A minibinder for bacterial ribosomal protein uL18

The starting design is a helical minibinder of 90 residues that lies against the beta sheet and adjoining loops of uL18, a protein of the bacterial large ribosomal subunit. All structures and outcomes here are predictions, with no measured affinities behind them.

Target sequence: MISKANKNATRKKRHGRVRRTIIGTAARPRLNVFRSNKNIYVQVIDDATHATLASASSLDLEKGNTTDAASAVGKLAAERALEKGIETVVFDRGGYLYHGRIKAVAEAAREAGLKF

Starting design: SLSAARIAELRAKFDAIVDNPNLSAEEKMTRIFDLFEEYSPRILLEFLDEYTRRYGGEAAEAAEEDEDGFDADRHLRNLKTFLRVFLAQQ

Backbone model:
Amino acid sequence: MISKANKNATRKKRHGRVRRTIIGTAARPRLNVFRSNKNIYVQVIDDATHATLASASSLDLEKGNTTDAASAVGKLAAERALEKGIETVVFDRGGYLYHGRIKAVAEAAREAGLKF
Amino acid sequence: SLSAARIAELRAKFDAIVDNPNLSAEEKMTRIFDLFEEYSPRILLEFLDEYTRRYGGEAAEAAEEDEDGFDADRHLRNLKTFLRVFLAQQ
């Protein structure tokens, strides 16, 4: 992360590097997910102010690394966002593949009422 | 102080993960998040504030190295904001 001997100078013709960066706003915050081997973390972020508007994690669950835990955390984060009047978000899978726990977060958030 | 000793320990373990040439960015971040779960939120926030402030320019470089959209430094910034909210609720 900090240092990486580089380089393949050409970066493979990246088309629109800007398009790979998902930006949230107050009106349409970023629903972000990240995980460890033990837990799932979800945030709803306004990138213009760097503010976390709602969050949830599996830290207090017995098994925080299951798809059931991911669904519970996604639902809870979505409910907290809805309580603050946030209805529409943009989903940021954080570079993870869209399956397993990441998919479970997104699907649970949609079922709870967030639109994305 | 004990906090300084804990931060130095964390830094050494963090650097060992980051400097491992055999790990992808995602694998590094998974191990980093596992490591962070061993430390209090206050120690983590102090470490991350130092790290992101000192190496802000490297965030741009890391983004360029993440060809498949995985932005490890962005995950660290997201974790920092998560920890601030968590501590504010204490």

The binder's fourth helix covers the sheet, with Arg74 and Asn78 beside target Arg30, His75 and Leu79 against target Phe34, and Phe82 against target Tyr41. From the second helix, Phe33, Asp34 and Glu37 meet the target loop around Ser36. Each variant is built on the current lead, initially this design, and compared with it.

1. With tryptophan in place of Arg74, arginine in place of Leu76, glycine in place of Asn78 and leucine in place of Phe82, the design comes out far behind in the prediction. It has no reliable placement on the target. Among these fourth-helix residues, Arg74 had salt bridges to target Asp47 and Asp92, and Asn78 had hydrogen bonds to target Arg30 and Asn32. Their replacements cannot supply these, though the blame cannot be apportioned.

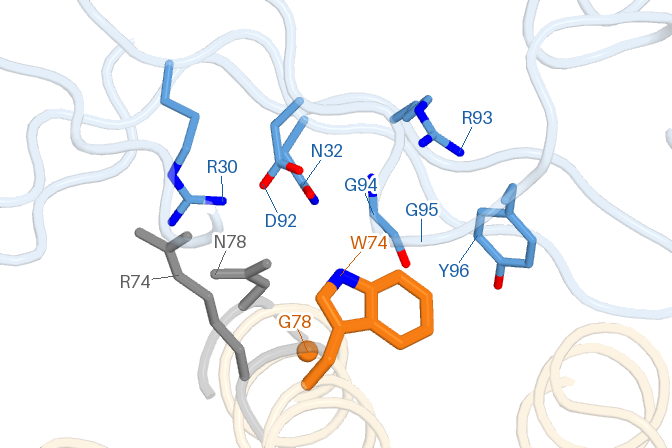
Tryptophan at 74 and glycine at 78, overlaid on the earlier pose near target Arg30, Asn32 and Asp92, with old side chains gray, new ones orange and target residues blue. In every panel, a dashed line is a polar contact in that particular model; some don't hold up in repeat predictions, and the text doesn't count them.

2. Aspartate in place of both Glu64 and Phe70, in the binder's loop, puts the variant far behind, with no dependable predicted pose. Glu64 only grazed target Arg11, whereas Phe70 rested against target Gly95 and Tyr96. Trading that ring for a small charged group seems the likelier cost.

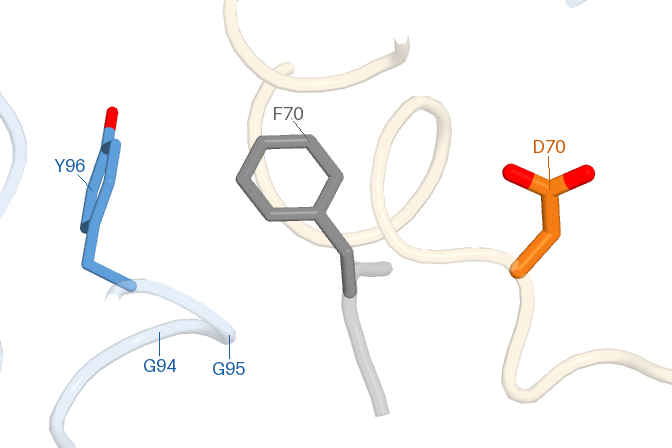
Aspartate at 70, overlaid on the earlier pose beside target Gly95 and Tyr96.

3. This variant has proline in place of Phe33, alanine in place of Glu64 and Glu65, and asparagine in place of Thr81, and it falls far behind in the prediction. Its docking is uncertain. Phe33 had touched target Phe34 and Ser36, and Thr81 had hydrogen-bonded to target Gln43 and Thr52. Besides removing a ring, proline may distort the second helix.

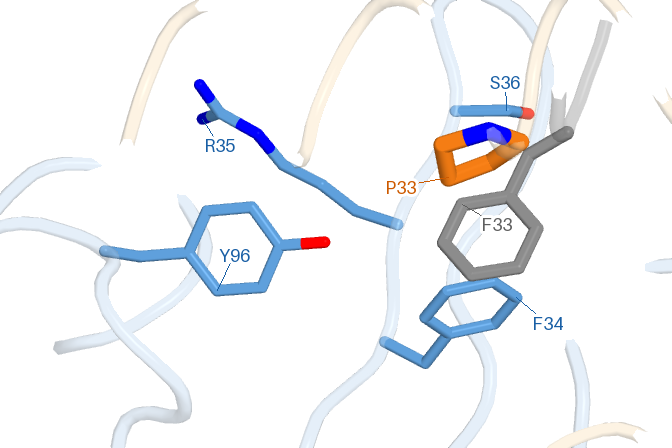
Proline at 33 near target Phe34 and Ser36.

4. Histidine in place of Glu37 and tryptophan in place of Arg74 come out far behind, without a trustworthy modelled complex. Glu37 had hydrogen-bonded to target Ser36, Asn39 and Tyr41, so the pair probably disrupts two separate polar attachments at once.

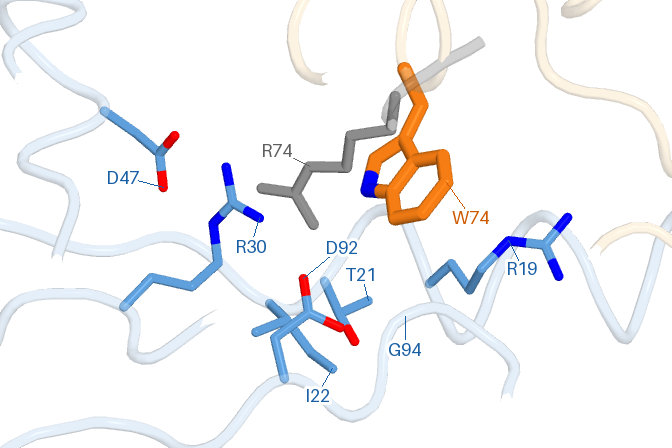
Tryptophan at 74 near target Ile22, Arg30, Asp47 and Asp92.

5. Alanine goes in place of Glu61, serine in place of Ala63, and leucine in place of Asp68 and Val85; the prediction leaves this variant far behind. The three loop residues had no persistent contact, while Val85 lay against target Thr52. No clear pose emerges, and the contacts do not explain so large a drop.

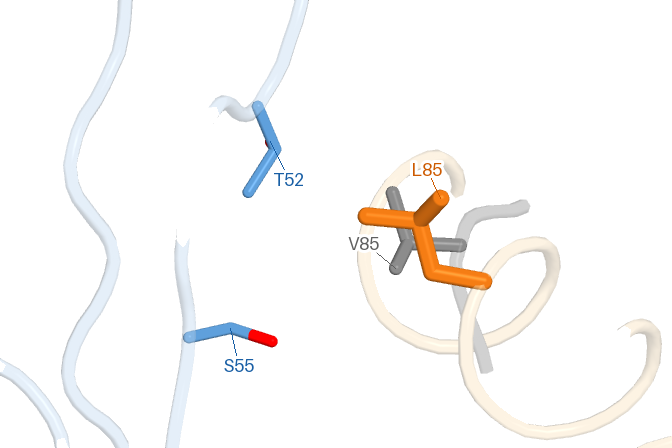
Leucine at 85 near target Thr52 and Ser55.

6. With aspartate in place of Asn78 and leucine in place of Thr81, the design comes out ahead in the prediction. Asp78 forms a salt bridge with target Arg30, although target Asp47 and Asp92 are close. Leu81 exchanges threonine's hydrogen bonds for packing against target Ile45 and His50, and the binder shifts, with Phe82 now reaching target Leu59. Charge pairing, nonpolar contact or both could account for the gain. This variant becomes the current lead.

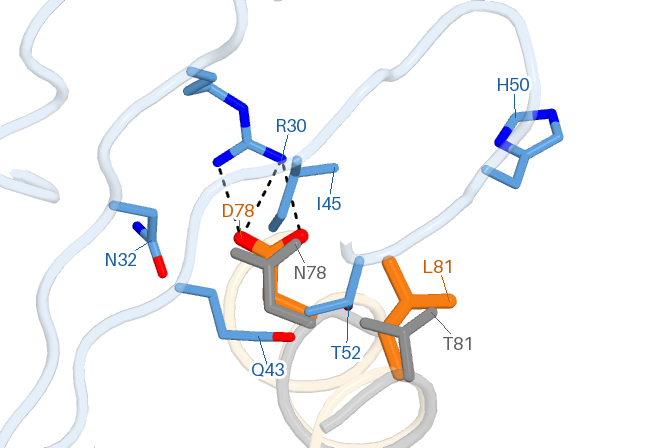
Aspartate at 78 and leucine at 81 near target Arg30, Ile45 and His50.

7. Methionine in place of Glu37 and lysine in place of Asp78 send the design far behind in the prediction. No placement is convincing. Methionine cannot reproduce glutamate's hydrogen bonds, and lysine would put a positive charge beside target Arg30, where an acid was paired.

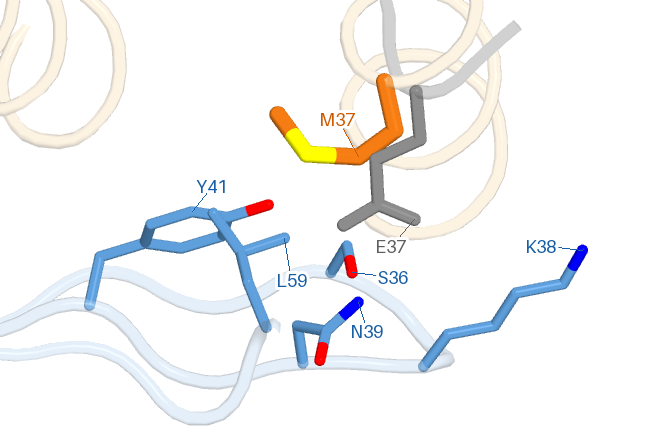
Methionine at 37, overlaid on the earlier pose near target Ser36, Asn39 and Tyr41.

8. Given tyrosine in place of Asp34 and threonine in place of Phe70, the variant lands far behind, its predicted position unresolved. Asp34 had hydrogen-bonded to both the backbone and side chain of target Asn37. Losing those bonds, or the ring against target Gly95 and Tyr96, could be responsible.

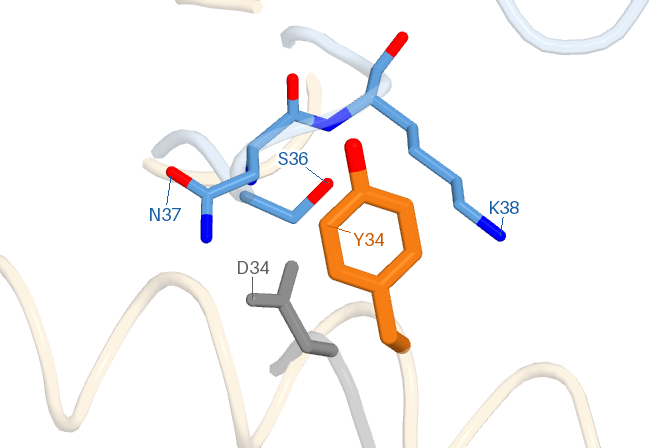
Tyrosine at 34, overlaid on the earlier pose beside target Asn37.

9. Alanine in place of both Glu64 and Glu65 comes out about level in the prediction. Glu64 loses a faint contact with target Thr10, and Glu65 loses the salt bridge it makes with target Arg19 in the current lead. That loop interaction apparently contributes little. The replacements are not kept.

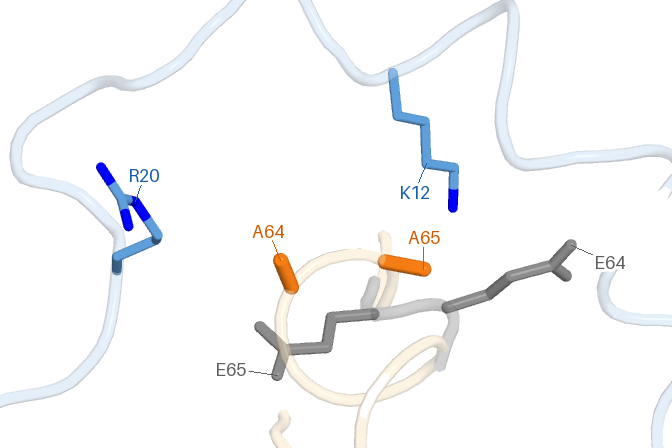
Alanines at 64 and 65 with target Lys12 and Arg20, the old binder overlaid on the new pose.

10. With isoleucine in place of Tyr55 and methionine in place of Arg74, the prediction puts the variant behind. Tyr55, in the third helix, only brushed the target, but Arg74 had bonded to target Asp47 and the backbone of target Ile22. Neither new residue holds a contact in the shifted pose, and the arginine is plausibly the greater loss.

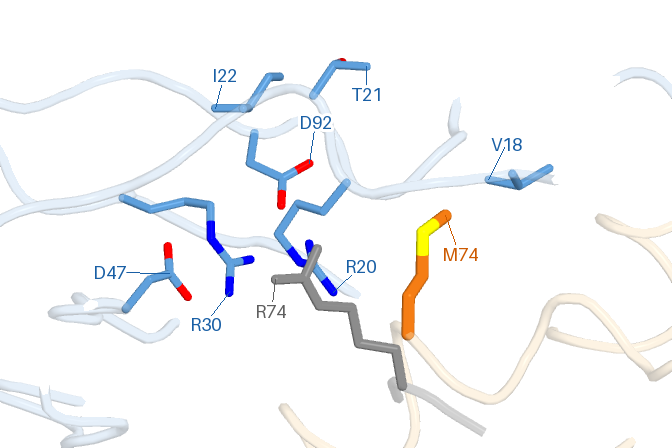
Methionine at 74 with target Ile22, Arg30 and Asp47.

11. Lysine in place of Glu26 and phenylalanine in place of Arg74 come out far behind in the prediction. Lys26 still touches target Tyr96 but cannot pair with target Arg35 as glutamate did. Phe74 lies against target Arg20, with none of arginine's polar bonds. The binder moves, separating Phe70 from target Tyr96 and Leu79 from target Phe34.

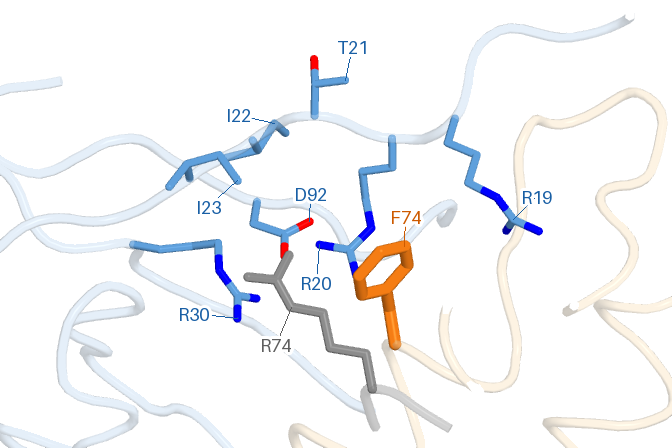
Phenylalanine at 74 near target Arg20, Ile22 and Arg30.

12. The variant with phenylalanine in place of Tyr51 and tryptophan in place of Glu64 trails far behind in the prediction. Neither position has a firm target contact before or after, so local contacts offer no explanation. In the altered pose, binder Thr30 and Arg77 gain contacts, but Phe70 and His75 lose theirs with target Gly95 and Tyr96 and the Gly94 backbone, respectively.

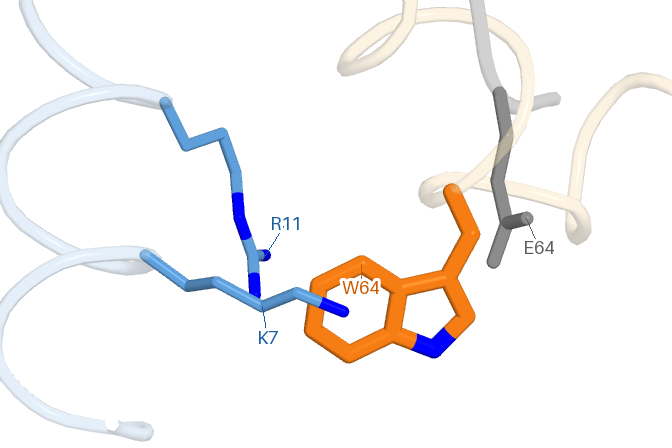
Tryptophan at 64 with target Lys7 and Arg11, the old binder overlaid on the new pose.

13. Glutamine in place of Arg74 and isoleucine in place of Phe82 leave the design far behind in the prediction. Gln74 keeps the hydrogen bond to target Ile22 but lacks the charge for a salt bridge. Ile82 touches target Phe34 and Tyr41, giving up the ring's reach to Ser55, Ser57 and Leu59. Both losses may matter, as may a shift that again detaches binder Phe70.

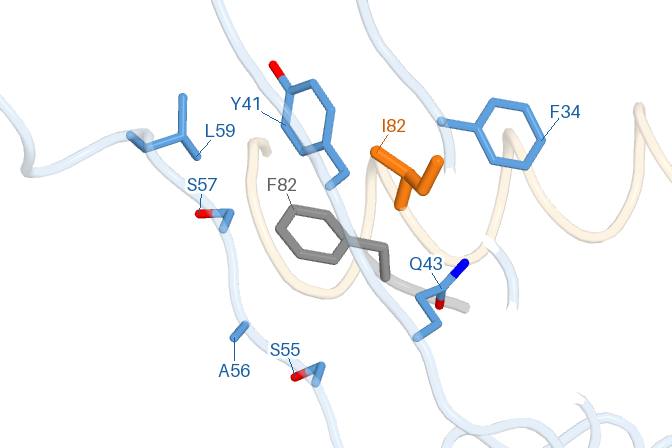
Isoleucine at 82 with target Phe34, Tyr41, Ser55 and Leu59.

14. Here valine stands in place of Met29, glutamine in place of Glu67, tyrosine in place of Leu76 and threonine in place of Asp78, and the variant comes out far behind. Its predicted pose is unreliable. Only Asp78 had lasting target contacts, making the loss of its salt bridge to target Arg30 a reasonable suspect.

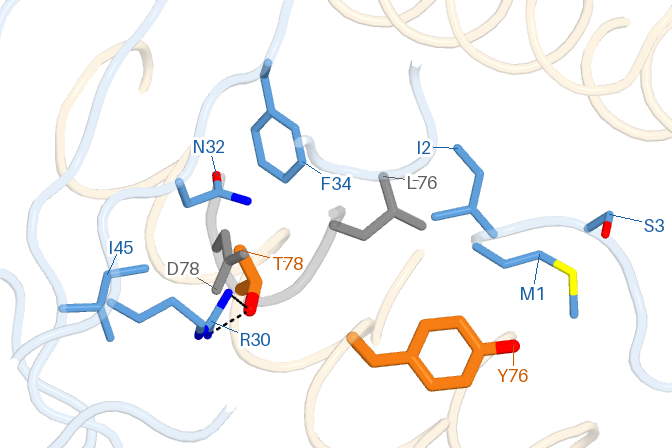
Threonine at 78 and tyrosine at 76 with target Ile2, Arg30 and Asn32.

15. With lysine in place of Glu26 and arginine in place of Lys28, the design falls behind in the prediction. Position 26 trades its salt bridge with target Arg35 for a hydrogen bond to the backbone of target Gly95, while position 28 stays unengaged. Binder Leu79 also leaves target Phe34, and new packing by binder Glu37 and Phe86 apparently does not compensate.

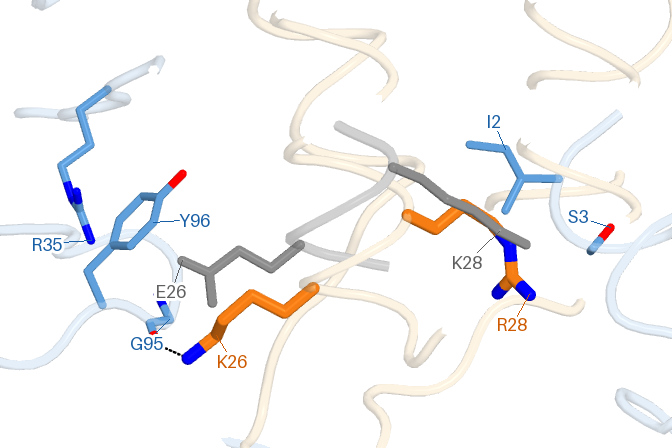
Lysine at 26 and arginine at 28 with target Arg35, Gly95 and Tyr96.

16. Proline in place of Phe33 and alanine in place of Glu64 come out behind in the prediction. Pro33 touches target Arg35 and Ser36 but no longer Phe34, and the shifted binder loses Phe70's packing. Since Ala64 was tolerated in variant 9, proline within the helix is the more probable cause.

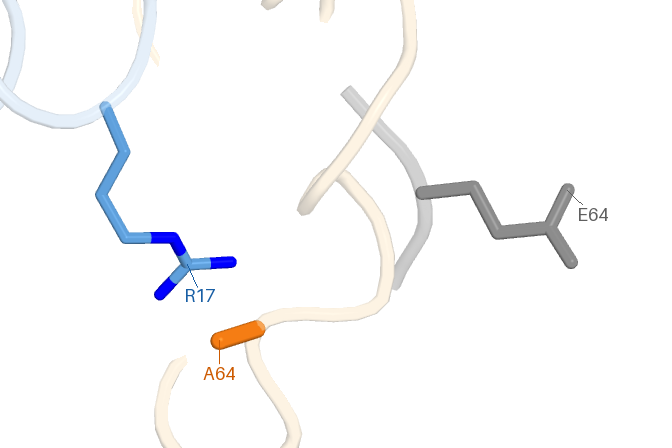
Alanine at 64 near target Arg17, the old binder overlaid on the new pose.

17. This variant has arginine in place of Met29, alanine in place of Phe33 and Glu65, and tyrosine in place of Phe86, and it comes out ahead in the prediction. Where methionine had no regular contact, Arg29 hydrogen-bonds to the backbone of target Gly94 and Gly95 and lies against Tyr96. Ala33 still touches target Phe34 and Ser36, and Ala65 bonds backbone to backbone with target Arg19. Tyr86 rests on target Leu59 and hydrogen-bonds to Asp60. As the pose adjusts, binder Glu26 loses its contacts and Phe70 leaves target Tyr96. The new hydrogen bonds may outweigh those losses, but no single replacement can be credited. All four are kept.

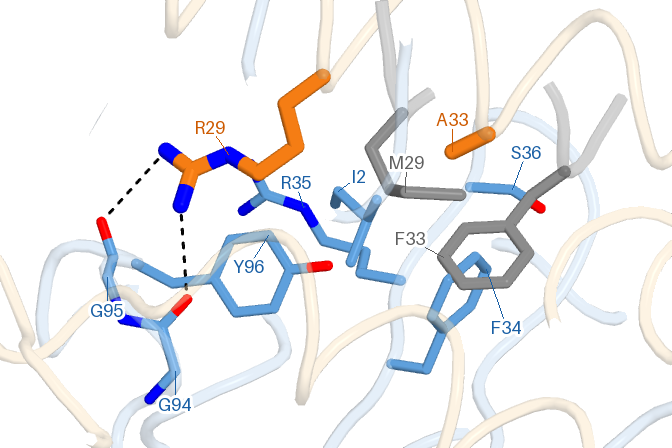
Alanine at 33 and arginine at 29 near target Phe34, Ser36, Gly94 and Gly95.

Variant 17, which also carries Asp78 and Leu81 from variant 6, is the best design overall. It comes out far ahead of the start in the prediction, with a confidently modelled interface.

Final design: SLSAARIAELRAKFDAIVDNPNLSAEEKRTRIADLFEEYSPRILLEFLDEYTRRYGGEAAEAAEADEDGFDADRHLRDLKLFLRVYLAQQ

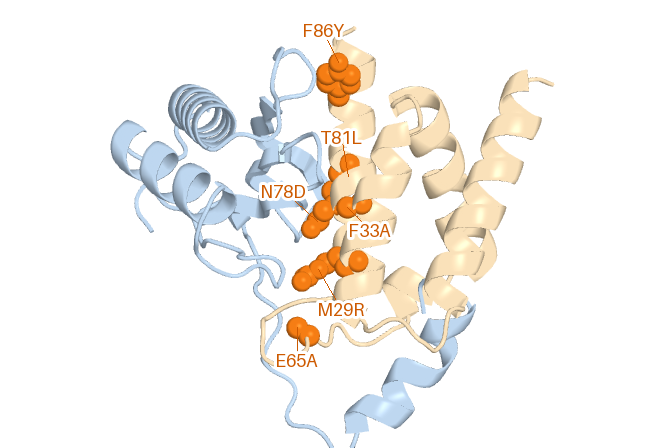
The whole final complex, with the target pale blue, the binder pale orange and side chains that differ from the start as orange spheres.

The predictions favor a fourth helix that matches the target's mixed charges, with arginine at 74 for target Asp47 and Asp92 and aspartate at 78 for target Arg30. They also favor nonpolar cover for the sheet from binder Leu79, Leu81, Phe82 and Val85, with Tyr86 reaching target Asp60. On the second helix, they favor acids at 34 and 37 to hydrogen-bond around the target's Ser36 loop, and arginine at 29 for its Gly94 loop. In that setting alanine suffices at 33, and the salt bridges from binder positions 26 and 65 appear dispensable.

The things to avoid are an uncharged residue at 74, lysine or threonine at 78, a smaller aliphatic side chain at 82, lysine at 26, proline at 33, and giving up contact with target Gly94 to Tyr96 without a substitute. Every variant combined replacements, so these preferences for individual positions remain inferences.